Fitting a minibinder to a bacterial DUF6285 protein

The surface to be covered lies on a bacterial DUF6285 domain-containing protein. It is built mostly from helices, with a few loop residues between them, and it mixes oily side chains with charged ones. The binder is a 76-residue minibinder with three helices.

Target sequence: MQDQPTAKELIEAVADFIRNHAMPQLQGHAAFHARVAANALDIVKRELEVAPAANSDEISRLTELLGHGGLLEDLNRELCEKIEQGQIGLDTPGLADHLWKTTLTKLSIDQPNYSGYRRAIEELGGG

Starting binder sequence: GMTREEAVRRIERMIREAEELIAERPNTEREASVLERVKEIFRLVRAANLSDRMFLEALEPLRLLLPAIINQLKSH

Folding the sequences together gives this model.
Amino acid sequence: MQDQPTAKELIEAVADFIRNHAMPQLQGHAAFHARVAANALDIVKRELEVAPAANSDEISRLTELLGHGGLLEDLNRELCEKIEQGQIGLDTPGLADHLWKTTLTKLSIDQPNYSGYRRAIEELGGG
Amino acid sequence: GMTREEAVRRIERMIREAEELIAERPNTEREASVLERVKEIFRLVRAANLSDRMFLEALEPLRLLLPAIINQLKSH
């Protein structure tokens, strides 16, 4: 039985090829676009690495906040509506924690090494 | 969709509204503490070189938390 690479392994291989084999053979605008493409692949890889656990945690928090489960998109829509209508507010247990963790997850995918992100993790107790 | 610039302006306006309400009312320490964290996260998102899509997605929780802060302050 042949092993097949995961989507993450394929993305890593392509980004590595771009950075280590293609970019050295390119100049000017082509080299710049290659770097942008490789950086975009890093973002997709981090999203694949983080999203399964982050989505499960997000659904768990939303289920506690809303009192029922459902599809992530539906739960988020309901939360937004209830906040805007005043049915869920700052004194609702877990709301601020949920919103912080959601924001920090988005930052961890795009800019995991950014010093401001690291400081926010320390101030908020991390996720 | 909302543009990056429009999202920033709306959040800035809500932050100013929350600050004004805090200044007018006693016993707002909890709201002020949460607001300071909102301001810090807002600063981080603006400084993090994000695509327009990711920028708007990262701001969405703040856009939702600020009305909650304001509504609670108004109930004082």

None of these binders has been made or tested, so every structure and binding effect is a prediction. Each round mutates the template, meaning the best design so far. The first template is the starting binder, which has no dependable predicted position on the target.

Round 1 makes N49Q/P61N/A68L, and this variant is predicted to bind about as well as the template. The mutations lengthen a loop amide, remove a proline from helix 3 and add oily bulk further along that helix. The binder still finds no settled position, and the template stays.

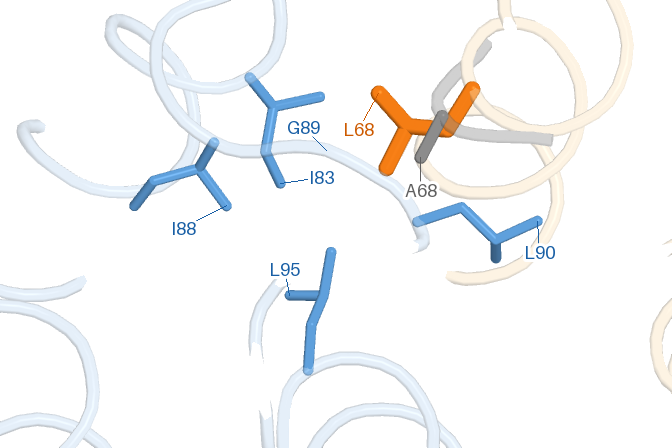
A68L is shown with the old side chain in gray, the new one in orange, and target residues including Ile83, Leu90 and Leu95 in blue. Here and below, any dashes link polar atoms that lie close in one sampled model; the text follows the consensus of the predictions, so the two can differ.

In round 2, R63N seems to diminish predicted affinity. A long, positive side chain on helix 3 becomes a short, neutral one. Reach or charge could matter, but neither version is placed reliably enough to tell.

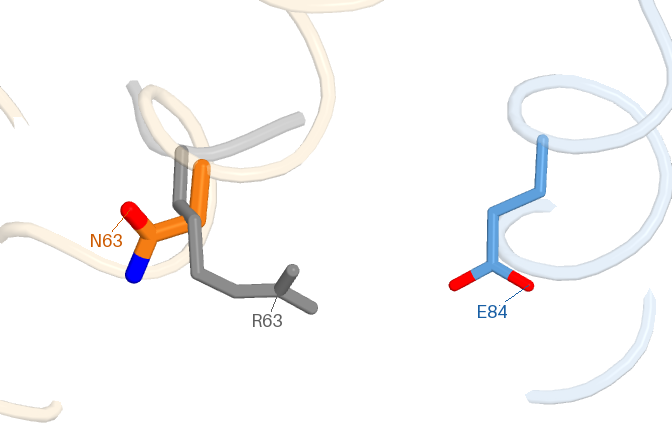
R63N is shown with the target's Glu84.

Round 3 tries L50R/E60G/P61L, which according to the prediction makes the binder worse at holding the target. A loop leucine becomes charged, while helix 3 loses an acid and a proline. Glycine tends to loosen helices, though the loss cannot be pinned on any one mutation.

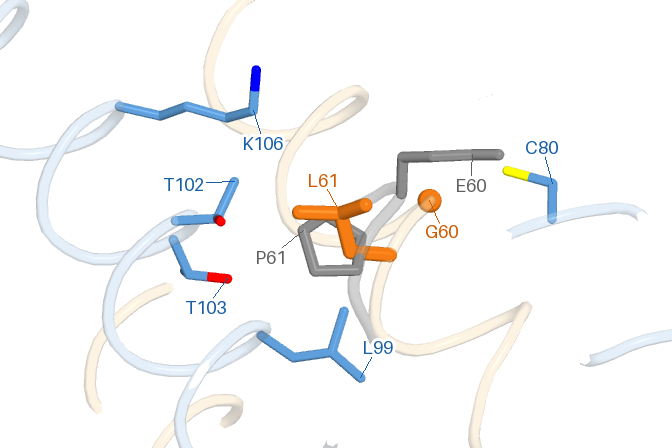
P61L and E60G are shown with target residues including Leu99, Thr102 and Lys106.

For the L64Y variant of round 4, computed binding is essentially unchanged. Tyrosine keeps a large, mostly nonpolar side chain on helix 3, which may be why it passes for leucine. The binder's placement remains uncertain.

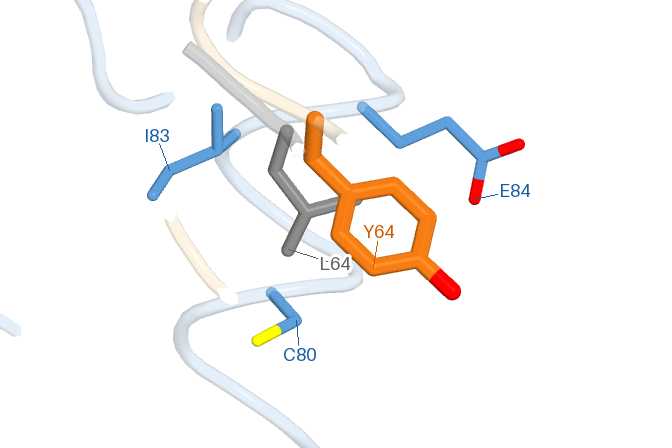
L64Y is shown with the target's Cys80, Ile83 and Glu84, with the old binder laid onto the new pose.

In round 5, L64D seems to lower the modelled affinity. The same position now carries a short acid. Taken with the tyrosine result, this suggests a preference for nonpolar bulk over negative charge, although there are no trustworthy contacts to confirm it.

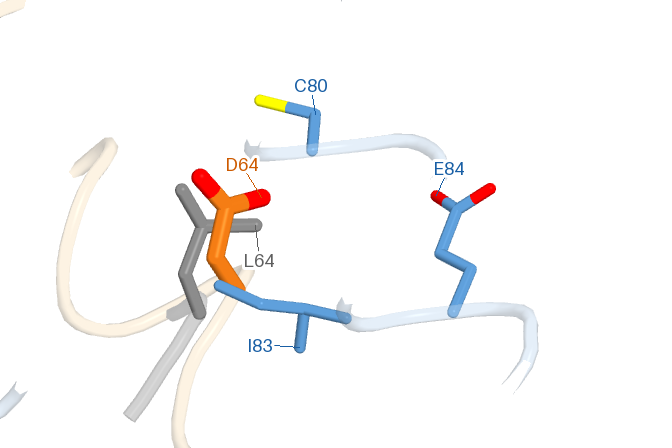
L64D is shown with the target's Cys80, Ile83 and Glu84.

Round 6 brings R37F/E57N/L64K, and the prediction is a poorer hold on the target. Helix 2 trades an arginine for an aromatic ring, and helix 3 loses an acid and gains a lysine. A dislike of charge at binder position 64 would fit, but either of the other mutations could be responsible.

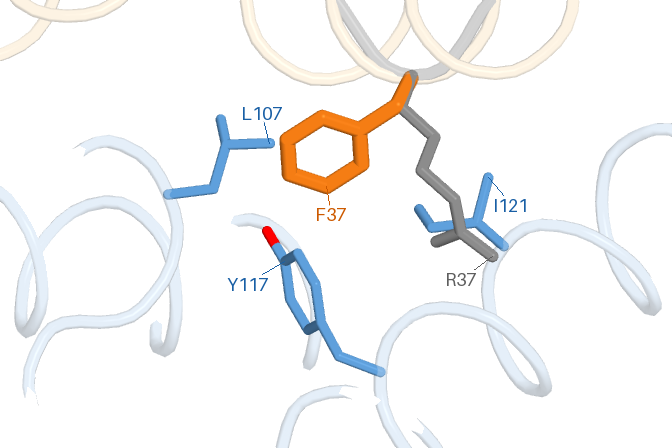
R37F is shown with the target's Leu107, Tyr117 and Ile121, with the old binder overlaid on the new pose.

For round 7's L44M/A48F/Q72I variant, the interface is predicted to bind worse. Methionine enters helix 2, phenylalanine the following loop and isoleucine helix 3. The extra oily surface does not settle the binder on the target, and the three effects cannot be separated.

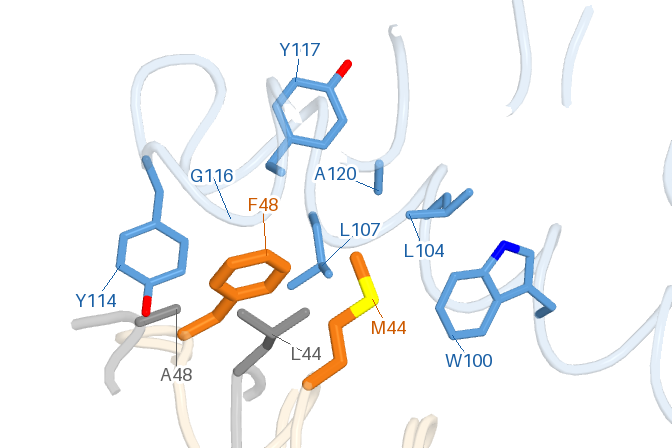
L44M and A48F are shown with target residues including Leu107, Tyr114 and Tyr117.

In round 8, L50K seems to leave predicted affinity intact. The loop between helices 2 and 3 accepts a charge in place of leucine, though tolerance in a binder with no clear placement says little about an interface.

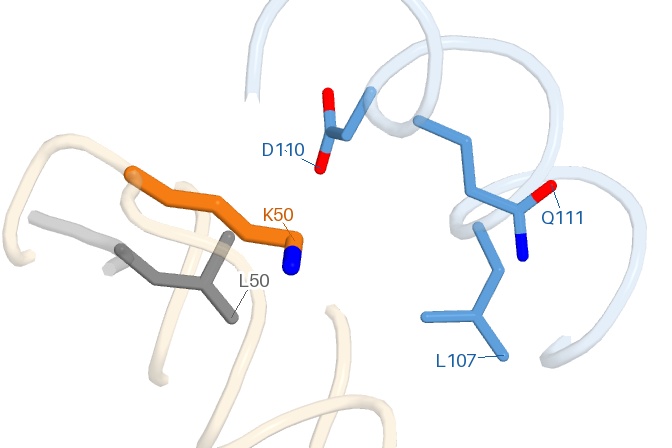
L50K is shown with the target's Leu107, Asp110 and Gln111.

According to the prediction, round 9's V38L makes the binder worse at holding the target. Leucine adds one carbon and moves the branch point outward, which might disturb packing around helix 2. No reliable contacts explain the result.

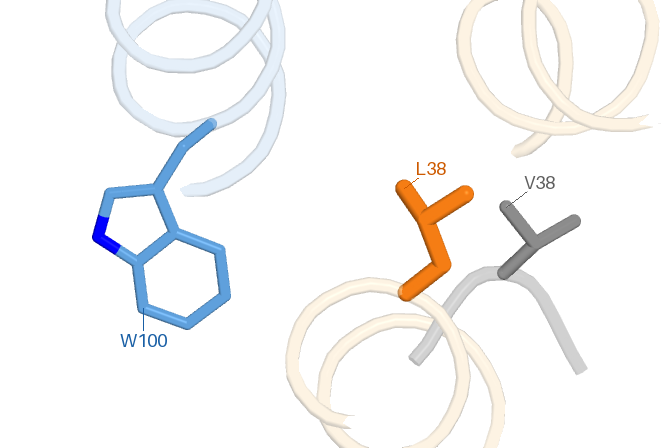
V38L is shown with the target's Trp100.

Round 10 makes L65K, and this variant is expected to bind worse. An oily side chain on helix 3 becomes a charged one, which would be costly if the position needs to be buried. The placement is too uncertain to check, and the starting binder remains the template.

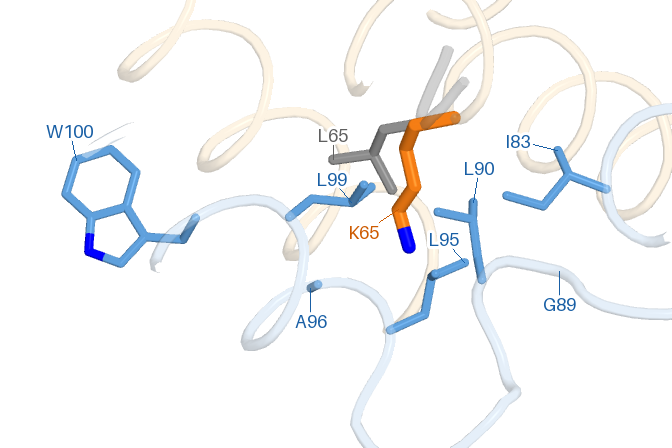
L65K is shown with target residues including Ala96, Leu99 and Trp100.

In round 11, A18S/I41L/R43E seems to enhance predicted affinity greatly. For the first time the binder takes a well-defined position, with its new Leu41 on helix 2 resting against the target's Trp100. Neither Ser18 on helix 1 nor Glu43 on helix 2 keeps a consistent contact with the target.

Leucine suits a helix better than isoleucine does, and its shape may fit the broad tryptophan ring more closely. That makes Leu41 a tempting explanation, but the serine or the charge reversal could act through the binder's own fold. All three are carried forward as the new template.

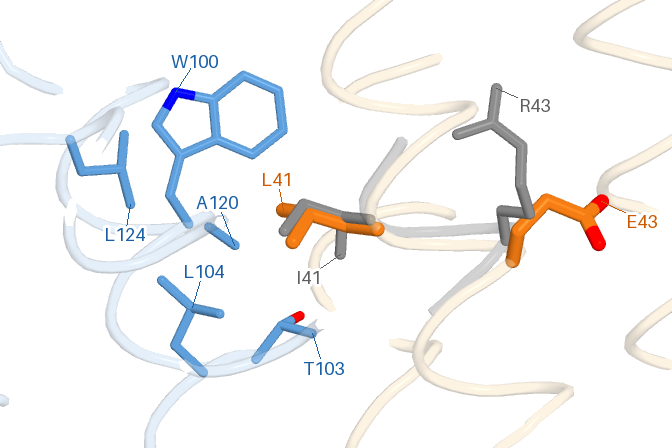
I41L and R43E are shown with target residues including Trp100, Thr103 and Leu104.

Round 12 tries L44M alone, and by the prediction it makes the binder far worse at holding the target. In the template, Leu44 on helix 2 nestles against the target's Tyr114 and Gly116. With methionine there, the whole binder loses its defined position. Both side chains are hydrophobic, so shape is the likelier cause: glycine allows a close approach, and the longer, floppier methionine may fit that spot poorly. The template keeps Leu44.

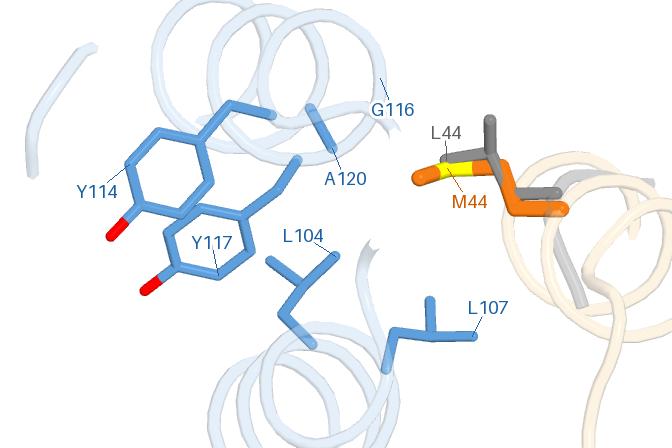
L44M is shown with target residues including Tyr114, Gly116 and Tyr117.

For the P67V variant of round 13, the interface is predicted to bind far better. Pro67 on helix 3 has no lasting contact with the target, whereas valine lies against the target's Ile83 and Glu84. Valine also restores the backbone hydrogen bond donor that proline lacks, so it may help both by packing and by making the helix more regular.

Other contacts shift too. The binder's Arg63 gains a salt bridge to the target's Glu84, while its Leu64 and Ala68 meet the target's Ile83 and Leu90 respectively. In exchange, binder residues Val34, Pro61 and Leu62 let go of the target's Leu90, Thr103 and Trp100, in that order. One mutation appears to reseat much of helix 3, and Val67 joins the template.

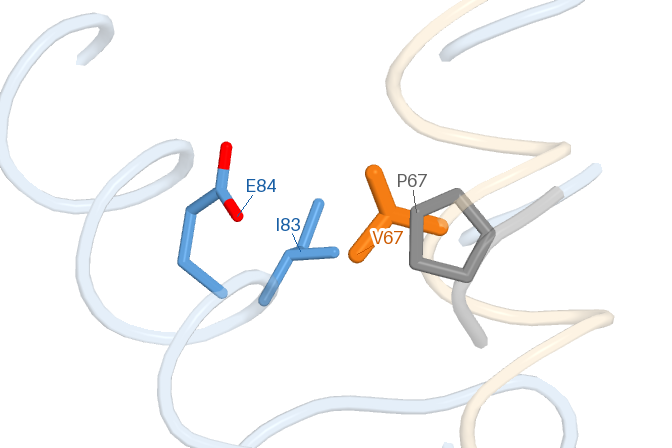
P67V is shown with the target's Ile83 and Glu84.

In round 14, R30K/L44S/R63Y seems to leave computed affinity about where it is. On helix 2, Lys30 keeps arginine's salt bridge to the target's Asp91, and it also leans on the target's Leu90 and hydrogen bonds to its backbone. The binder's Ser44 gives up leucine's contact with the target's Tyr114 and only grazes Leu107. On helix 3, Tyr63 replaces the salt bridge to the target's Glu84 with a hydrogen bond, and Gln72 gains one to the target's Asp91.

Gains and losses may cancel, or a small residue at position 44 may simply be easier to accommodate than methionine. None of these mutations is kept.

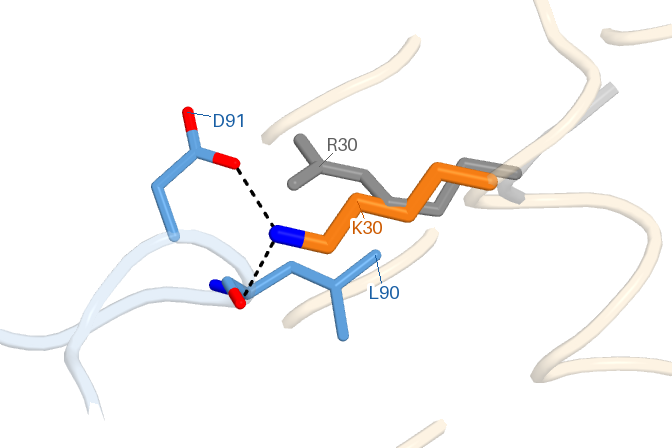
R30K is shown with the target's Leu90 and Asp91.

According to the prediction, round 15's R30Y makes the binder no better or worse at holding the target. The salt bridge to the target's Asp91 disappears, while the tyrosine and the binder's nearby Glu31 and Val34 come to rest on the target's Leu90. The new packing plausibly makes up for the lost charge pair. The template is unchanged.

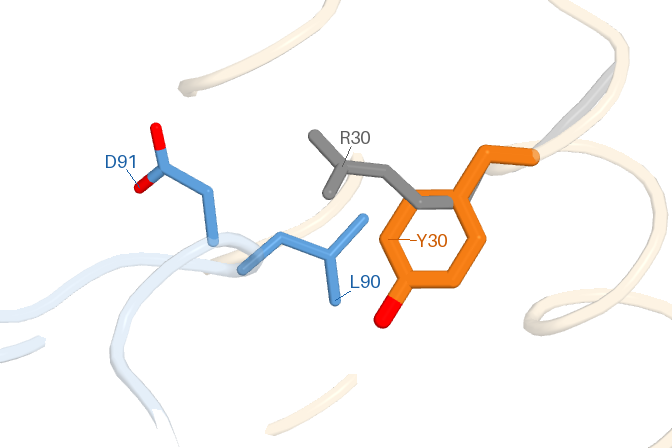
R30Y is shown with the target's Leu90 and Asp91.

For the R9E variant of round 16, predicted binding is much the same. Neither arginine nor glutamate at this helix 1 position makes a stable contact with the target, which probably explains why reversing the charge matters so little. The mutation is not kept.

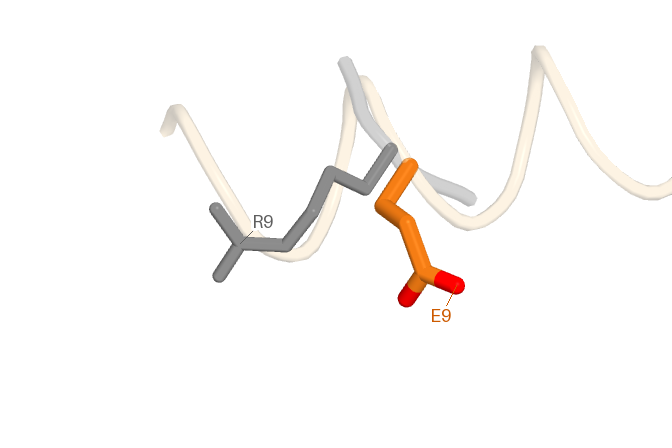
R9E is shown with no target residue close enough to be drawn.

The best design overall is A18S/I41L/R43E/P67V. It is predicted to bind far better than the starting binder, and its modelled interface is well defined.

Final binder sequence: GMTREEAVRRIERMIRESEELIAERPNTEREASVLERVKELFELVRAANLSDRMFLEALEPLRLLLVAIINQLKSH

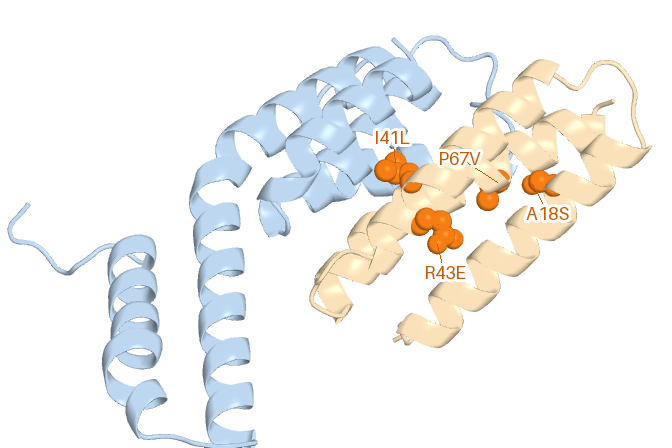
The whole final complex is shown with the target in pale blue, the binder in pale orange and the side chains of A18S/I41L/R43E/P67V as orange spheres.

The predictions favor a binder that lays a hydrophobic face of helices 2 and 3 on this target. On helix 2, Leu41 covers the target's Trp100, Thr103 and Leu104, flanked by Arg37 against the target's Trp100 and Leu124, Leu44 against its Tyr114 and Val45 against its Leu107. On helix 3, Leu64 and Val67 share the target's Ile83, while Pro61, Leu64 and Leu65 gather around its Leu99, and Ala68, Ile69 and Gln72 around its Leu90. The clearest single gain comes from valine in place of proline at position 67. Leucine at 41 is favored in the company of Ser18 and Glu43.

Around this core, the binder's Arg30, Arg53, Glu57 and Arg63 pair with the target's Asp91, Glu47, Lys106 and Glu84 respectively. Position 30 does about as well with a tyrosine that packs as with a positive charge. Position 63 seems to want a polar side chain long enough to reach its partner.

The predictions argue against methionine at binder position 44 and proline at 67. With less certainty, because the binder has no settled placement in those rounds, they also disfavor charge at 64 or 65, asparagine at 63 and leucine at 38. What they favor is branched hydrophobic side chains in the middle of the interface, with long polar or charged ones around the edge.